A phenylalanine on a β-strand, flanked by threonines, a histidine and a charged loop, marked the binding site on the target, a pyridoxamine 5'-phosphate oxidase N-terminal domain-containing protein from Actinomycetes. The binder was a 121-residue nanobody, numbered sequentially along its chain rather than by an antibody scheme. All structures and binding outcomes described here were computed, and none was measured.

Target sequence: MTDIQSVQTVPSFDVLAGADCVLLTTFRRDGTAVATPLAHVVEDGVVYVSTMADSGKVKRLRRDATVTIANCTLRGKPTGPTYHGVATVLSGEEGERAIRRTEVKHWVNRPIHFYQRRLRRRVVVGLAIRPAPLS

Starting nanobody: QVQLVESGGGLVQAGGSLRLSCAASGFTSGILFTHWYRQAPGKEREWVAAISALTGRTHYADSVKGRFTISRDNAKNTVYLQMNSLKPEDTAVYYCNVNKLASGYGIGGYWGQGTQVTVSA

Predicted structure:
């Protein structure tokens, strides 16, 4: 009764708040799954993460926002159910706010974002990951 | 488990059209993407098109863009490939493939048996 194998509908991703990381899976055009563990924060039912604008996951998300997401260990081992989601690459003020949210929960992101932005001259972006609609 | 059955293949003259169907049955919840692939004799299997179950977004290989259209009928659990302006180079066995959440935490790929499309000059 506890391990439903079909797509579950959840109204919010507050269920993912109890851990420090999510395993975010993005997809190539041919359906190849690419899973990445990411430090996350949940606010108002939405999962926020930071990542590099030039990363493969951002390229894939701009093509198609379909993802799966689960809580995971730092090494990427899932620790709970996997859900369908839609990930948006954020821009402008909304994006900067998302990055700051990740820095509040994960203090180490402050020096990492500084290093990436100032020394590596990379662009950091925020992602907002929301539950899939009822199926 | 999920089962996929392709249909609609056949022999058609260059410039003609065919519509392929991929009917899904069994445990169909959790499908993320449905794809079409094709394999011509002596060649590697080639990705053709995809549609996302969640976003409805469609994606095409450059070789078919503008000529082929992928679509979905959710009520029938069926994905279609409308193939227009067919060329002899489109001759191949066409396969339906889905990405689906499997038991536990994994994502599985499931294939149909294929349908032959032959385009004569």
């Amino acid at each position: 009764m506890t391990d439903i194998q079909s797509v579950q509908t959840v109204p919010s991703f507050d269920v993912l708040a109890g851990a420090d990381c999510v395993l975010l899976t993005t997809f190539r055009r041919d359906g190849t799954a690419v899973a990445t563990p990411l430090a996350h924060v949940v606010e108002d039912g939405v999962v926020y993460v930071s990542t590099m604008a030039d990363s493969g996951k951002v390229k894939r998300l701009r093509r198609d926002a379909t993802v799966t997401i689960a809580n995971c260990t730092l090494r990427g081992k899932p620790t709970g159910p996997t859900y369908h989601g839609v990930a948006t690459v954020l821009s402008g003020e909304e994006g900067e706010r998302a990055i700051r949210r990740t820095e509040v929960k994960h203090w180490v992101n402050r020096p990492i974002h500084f290093y990436q932005r100032r020394l590596r001259r990379r662009v950091v972006v925020g992602l907002a990951i929301r539950p899939a609609p009822l199926s | 488990q999920v089962q996929l059955v392709e249909s609609g293949g056949g022999l058609v003259q260059a410039g003609g059209s065919l519509r392929l169907s991929c009917a899904a049955s069994g445990f169909t919840s959790g499908i993320l993407f449905t794809h079409w692939y094709r394999q011509a004799p002596g060649k590697e299997r080639e990705w053709v098109a995809a549609i996302s179950a969640l976003t409805g977004r469609t994606h095409y290989a450059d070789s078919v863009k503008g000529r082929f259209t992928i679509s979905r009928d959710n009520a029938k659990n069926t994905v279609y490939l409308q193939m227009n302006s067919l060329k002899p180079e489109d001759t191949a066995v066409y396969y339906c493939n889905v990405n689906k959440l499997a038991s536990g935490y994994g994502i599985g790929g499931y294939w149909g048996q294929g349908t032959q499309v032959t385009v004569s000059a």

In the starting model, nanobody L32 and F33 in CDR1 and I107 in CDR3 gathered around that phenylalanine, target F27. CDR2 lay along target R63, D64 and T66, and the framework met target R29 and D30. Each round introduced mutations into the working design, the best nanobody so far, and was judged against it.

Round 1 tested R57K in CDR2, and predicted affinity was essentially unchanged. Lysine kept the arginine's hydrogen bond to the backbone of target R63 but no longer packed against target D64. New backbone-mediated hydrogen bonds to target T82 and H84 brought no net benefit, and the starting nanobody was retained.

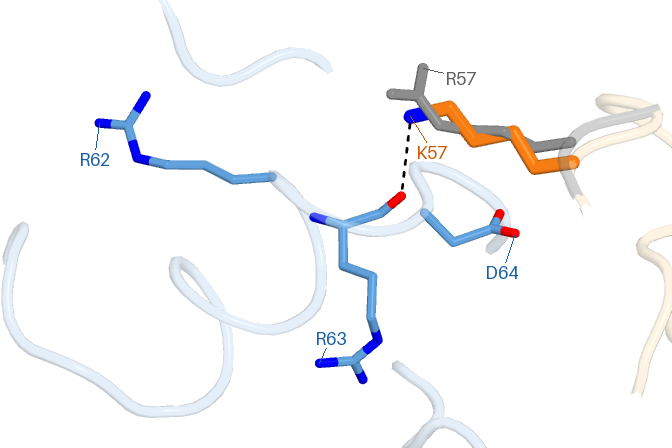
R57K is shown near target R62, R63 and D64, with the old side chain in gray, the new one in orange and target residues in blue. Only one of the repeated predictions is pictured each time, with dashes for its possible hydrogen bonds; the text follows the consensus of the predictions, so the two can differ.

Round 2 paired R57K with L54V, also in CDR2, and predicted affinity rose sharply. Leucine had reached target T66, H84 and A132, whereas the shorter valine packed only on T66, and neighboring nanobody T55 settled against target A65 and T66. Since R57K alone had been neutral, L54V was the likely driver, perhaps because a smaller side chain let the loop sit closer to the strand. Both mutations entered the working design.

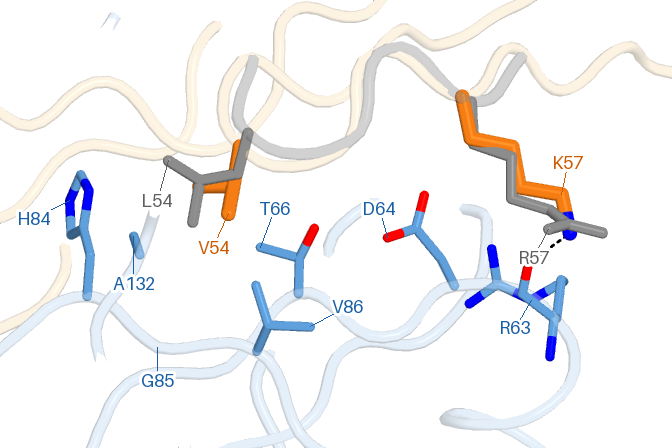
L54V and R57K are shown with target R63, D64, T66, H84 and A132.

In round 3, F33W in CDR1 and I107P in CDR3 were together expected to reduce affinity. Tryptophan kept the phenylalanine's contacts with target F27, D64 and T66, but proline lost the isoleucine's packing on target T25 and F27, and the pose shifted. Either the larger ring or the lost packing could have been responsible.

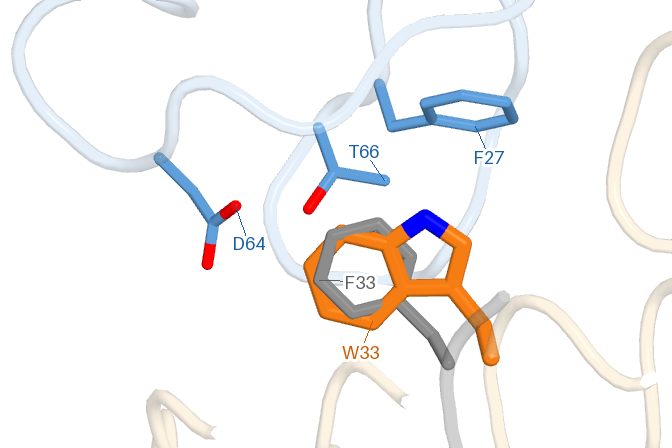
F33W is shown with target F27, D64 and T66.

Round 4 combined I31E and L32I in CDR1, H59W in CDR2 and Y105H in CDR3, and predicted affinity fell steeply. The variant could not be placed reliably on the target. Nanobody I31 and Y105 had been peripheral, but L32 had packed on target F27, T68 and H84, and H59 had hydrogen-bonded to target D64. These two were the likelier causes, although neither was isolated.

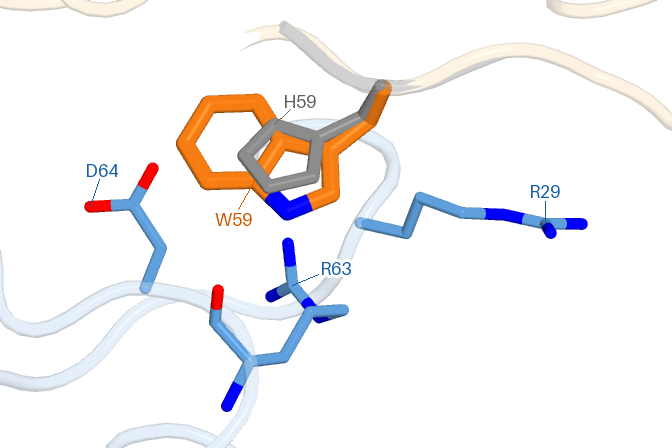
H59W, overlaid on the earlier pose, is shown with target R29, R63 and D64.

Y105G, tested alone in round 5, left predicted affinity about level. The tyrosine had only grazed target T82, and glycine made no stable contact, suggesting that the ring contributed little. The mutation was not adopted in this round.

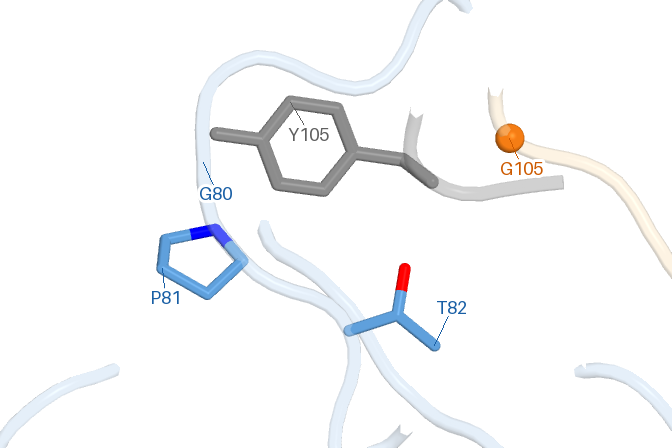
Y105G is shown near target G80, P81 and T82.

Round 6 introduced F27N, F33I and H35T in CDR1 with I107D in CDR3, a set expected to reduce affinity greatly. No dependable binding mode emerged. The nanobody's own F27 had packed on target I4, and its H35 on target D30. Nanobody F33 and I107 had both covered target F27, so losing an aromatic ring and adding a charge there plausibly disrupted the nonpolar center.

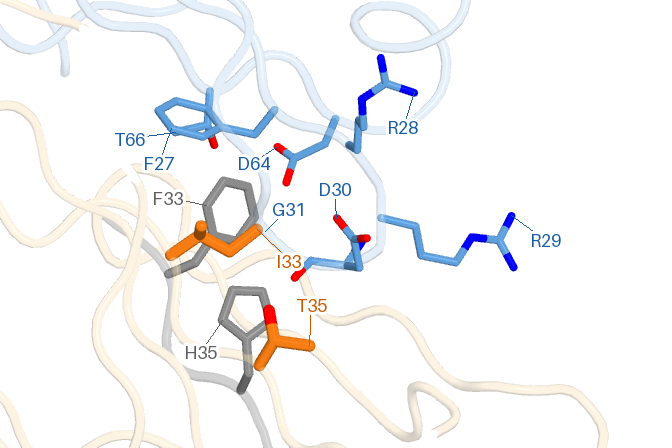
F33I and H35T are shown with target F27, R29, D30, D64 and T66.

With F33Y and K57G in round 7, predicted affinity again dropped steeply, and the model settled on no clear pose. Tyrosine added a hydroxyl to a ring that had packed on target F27, D64 and T66, while glycine removed the side chain that had bonded to the target R63 backbone. Their effects could not be separated.

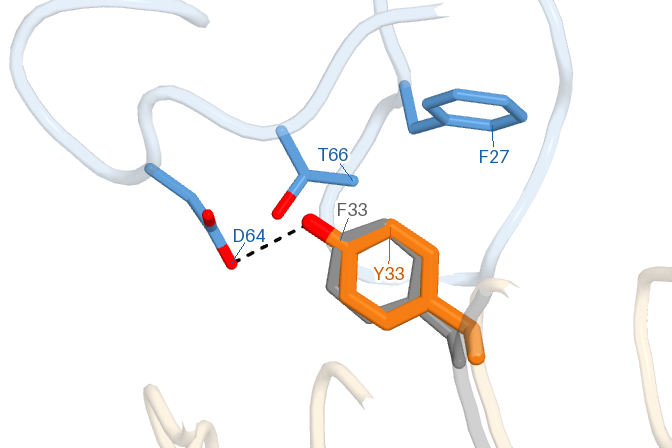
F33Y is shown with target F27, D64 and T66.

Round 8 made the single mutation L32R, which was expected to reduce affinity severely. Leucine had nestled among target F27, T68 and H84, and with arginine the complex could not be modeled with confidence. A long, charged side chain probably could not be accommodated on this largely uncharged patch.

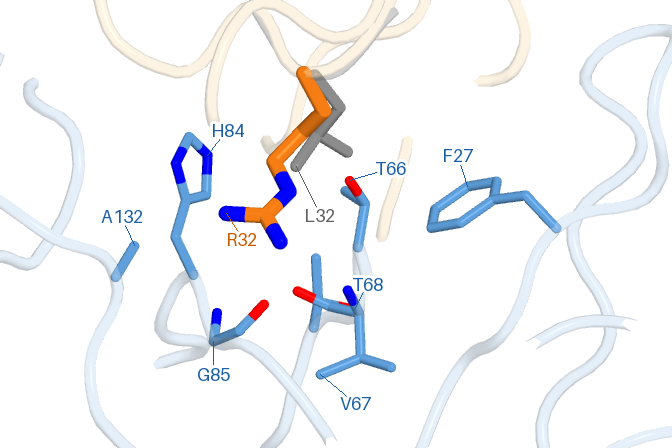
L32R, overlaid on the earlier pose, is shown with target F27, T66, T68 and H84.

In round 9, N99H in CDR3 lowered predicted affinity. Like asparagine, histidine packed on target G31 and hydrogen-bonded to its backbone, so the contacts did not explain the decline.

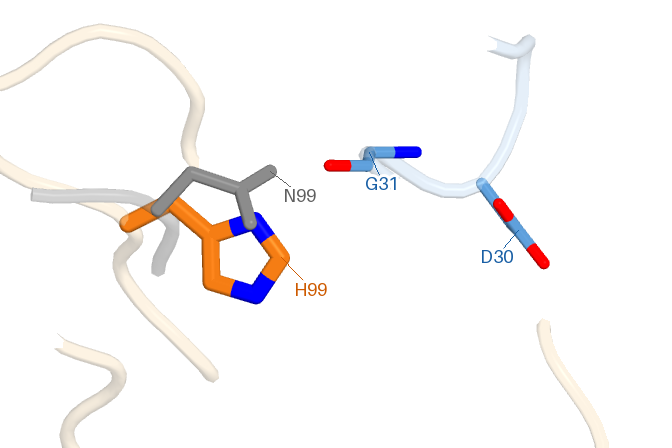
N99H is shown with target D30 and G31.

Round 10 combined S29P and F33Y in CDR1, and predicted affinity fell markedly. Proline gave up the serine's faint contact with target S6 and V7. Tyrosine retained the phenylalanine's packing and added a hydrogen bond to target D64, but the pose shifted and nanobody T55 left target A65. The new bond did not rescue the pair, although proline's backbone constraint may have shared the blame.

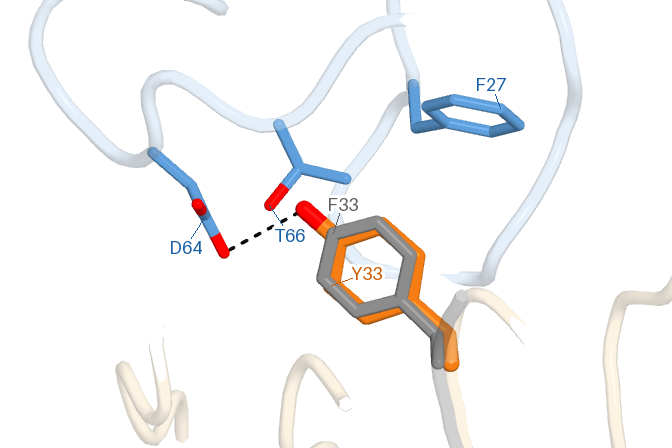
F33Y is shown with target F27, D64 and T66.

Round 11 brought together G30S in CDR1 and L101I, Y105G and G109H in CDR3, and predicted affinity rose. Serine packed on target V7, which glycine had only brushed. Isoleucine kept the leucine's contacts with target T68 and T82 but not H84, while nanobody G105 and H109 lightly touched target T82 and G31, respectively. Y105G had been neutral alone, and the gain could not be assigned to any one mutation. All four were carried forward.

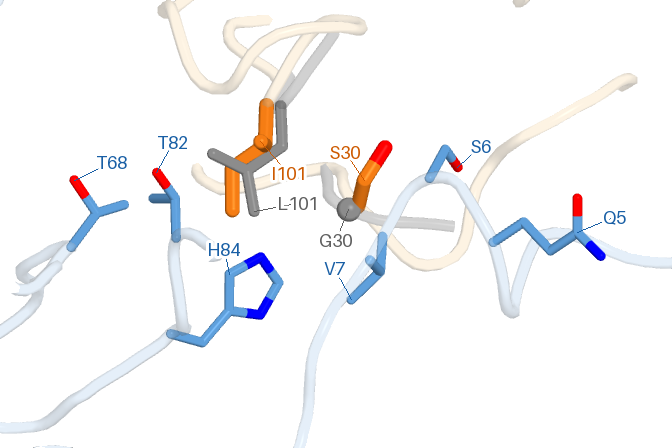
L101I and G30S are shown with target V7, T68, T82 and H84.

F33N, the only mutation in round 12, caused a large fall in predicted affinity. Packing on target F27, D64 and T66 disappeared, and the nanobody adopted a different pose in which asparagine hydrogen-bonded to the target G31 backbone. The phenylalanine ring therefore appeared to anchor the original orientation.

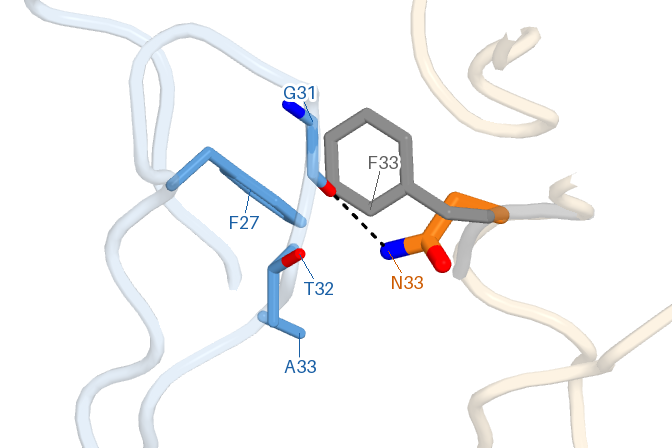
F33N is shown with target F27, G31, T32 and A33, the previous nanobody being overlaid on the new pose.

Round 13 tested N99Q, which was expected to enhance affinity. Glutamine preserved the packing and backbone hydrogen bond at target G31. Elsewhere, nanobody T55 gained a hydrogen bond to target T66, and nanobody H59 and D62 engaged target R29, the latter through a salt bridge. Nanobody Y37 and K57 lost their bonds to the target backbone. A longer, flexible amide may have permitted a favorable resettling that the rigid histidine had not. N99Q joined the working design.

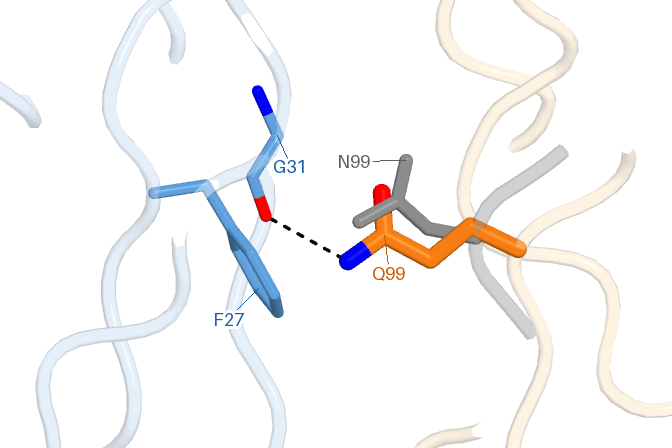
N99Q is shown with target F27 and G31.

In round 14, S30A and I31L in CDR1 with A50P and T55S in CDR2 lowered predicted affinity substantially. Contacts at the first three positions changed little. Threonine, however, had hydrogen-bonded to target D64 and T66 and packed on A65 and T66, whereas serine merely skimmed D64. Nanobody V54 also lost its packing on target T66 and H84. The loosening of CDR2 was a plausible cause, whether it came from the missing methyl group or from the proline.

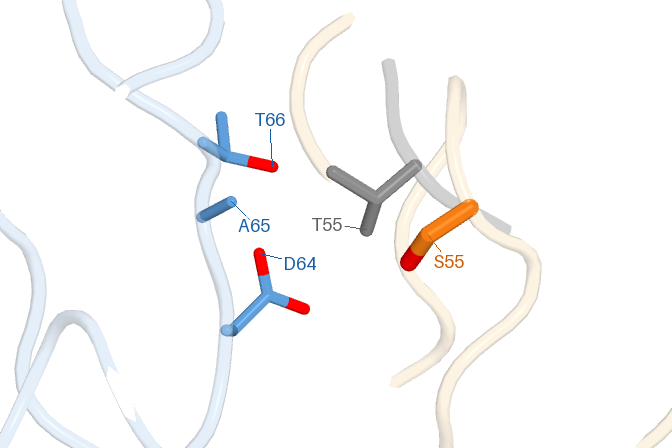
T55S is shown with target D64, A65 and T66.

Round 15 combined I31N, S52W, Q99R and I107V across all three CDRs, and predicted affinity dropped sharply. No reliable pose was found. Nanobody S52 had hydrogen-bonded to target T66 and Q99 to target G31, and both were replaced by larger residues. Valine shortened a side chain that had packed on target F27, while nanobody I31 had been marginal. No single cause could be identified.

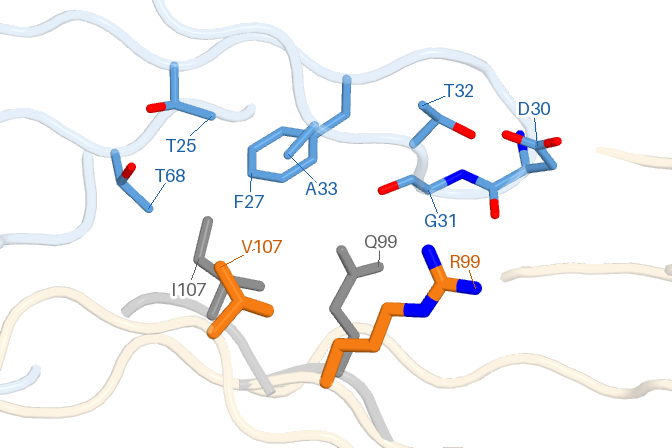
Q99R and I107V, overlaid on the earlier pose, are shown with target T25, F27, D30 and G31.

The CDR2 pair S52L and T55N, in round 16, was expected to reduce affinity considerably, and the placement of the nanobody became uncertain. Both original hydroxyls had bonded to target T66. Leucine could form no such bond, and asparagine presumably could not reproduce the threonine's close fit.

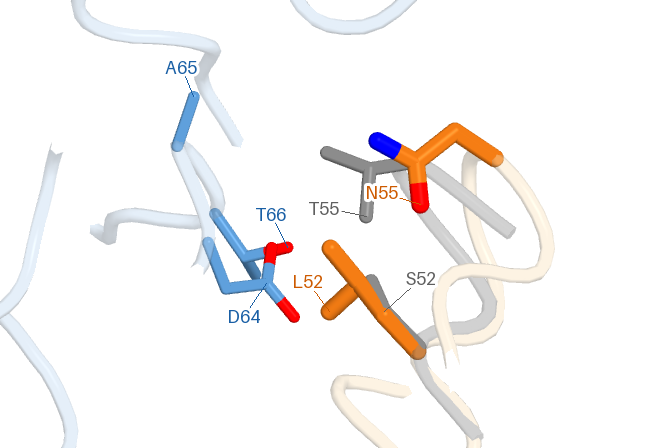
T55N and S52L, overlaid on the earlier pose, are shown with target D64, A65 and T66.

Round 17 paired S29Q in CDR1 with S52H in CDR2, and predicted affinity fell steeply, again without a well-defined complex. Nanobody S29 had scarcely reached target Q8, making the lost serine bond to target T66 the likelier cause. Every larger residue tried at nanobody position 52 had accompanied a large predicted loss, consistent with limited space, although none was tested alone.

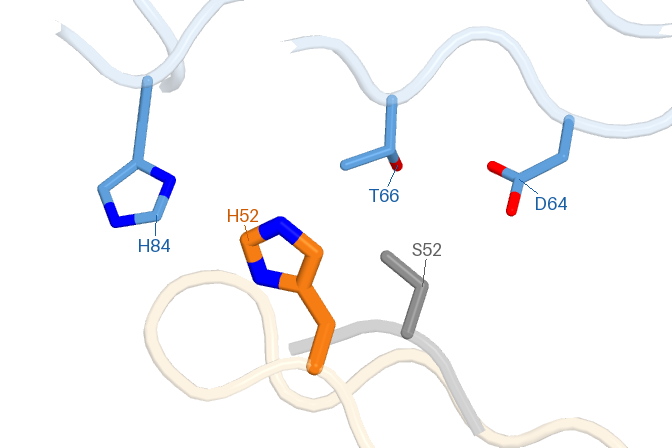
S52H is shown with target D64, T66 and H84.

The best design overall came from round 13 and carried G30S, L54V, R57K, N99Q, L101I, Y105G and G109H. Its interface was modeled with confidence, and its predicted affinity was far above that of the starting nanobody.

Final nanobody: QVQLVESGGGLVQAGGSLRLSCAASGFTSSILFTHWYRQAPGKEREWVAAISAVTGKTHYADSVKGRFTISRDNAKNTVYLQMNSLKPEDTAVYYCNVQKIASGGGIGHYWGQGTQVTVSA

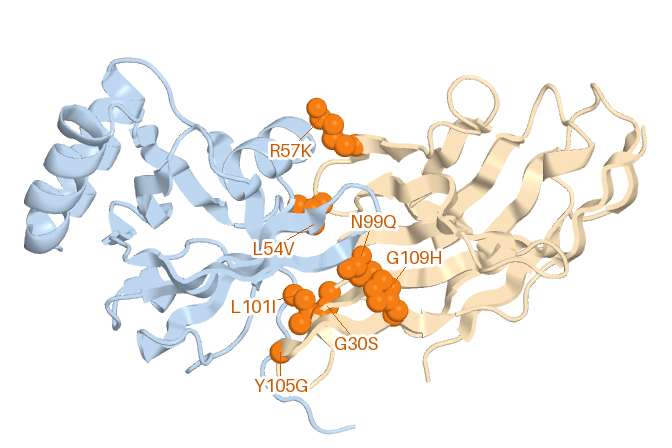
The final complex is shown with the target in pale blue, the nanobody in pale orange and side chains differing from the start as orange spheres.

Overall, the predictions favored a nonpolar cover for target F27 and its neighbors, supplied by leucine at nanobody position 32, phenylalanine at 33 and isoleucine at 107, with I101 lying along target T68, T82 and H84. Around target D64 and T66, they favored compact CDR2 side chains: serine at 52, valine at 54 and threonine at 55, with H59 also bonding to target D64. Glutamine was preferred at nanobody position 99, facing the target G31 backbone, and framework D62 complemented target R29, whereas position 105 needed no side chain. The predictions argued against arginine at nanobody position 32, asparagine at 33 and histidine at 99. Less directly, since these came with other mutations, they also disfavored other rings at 33, bulk at 52 and replacement of T55 or I107.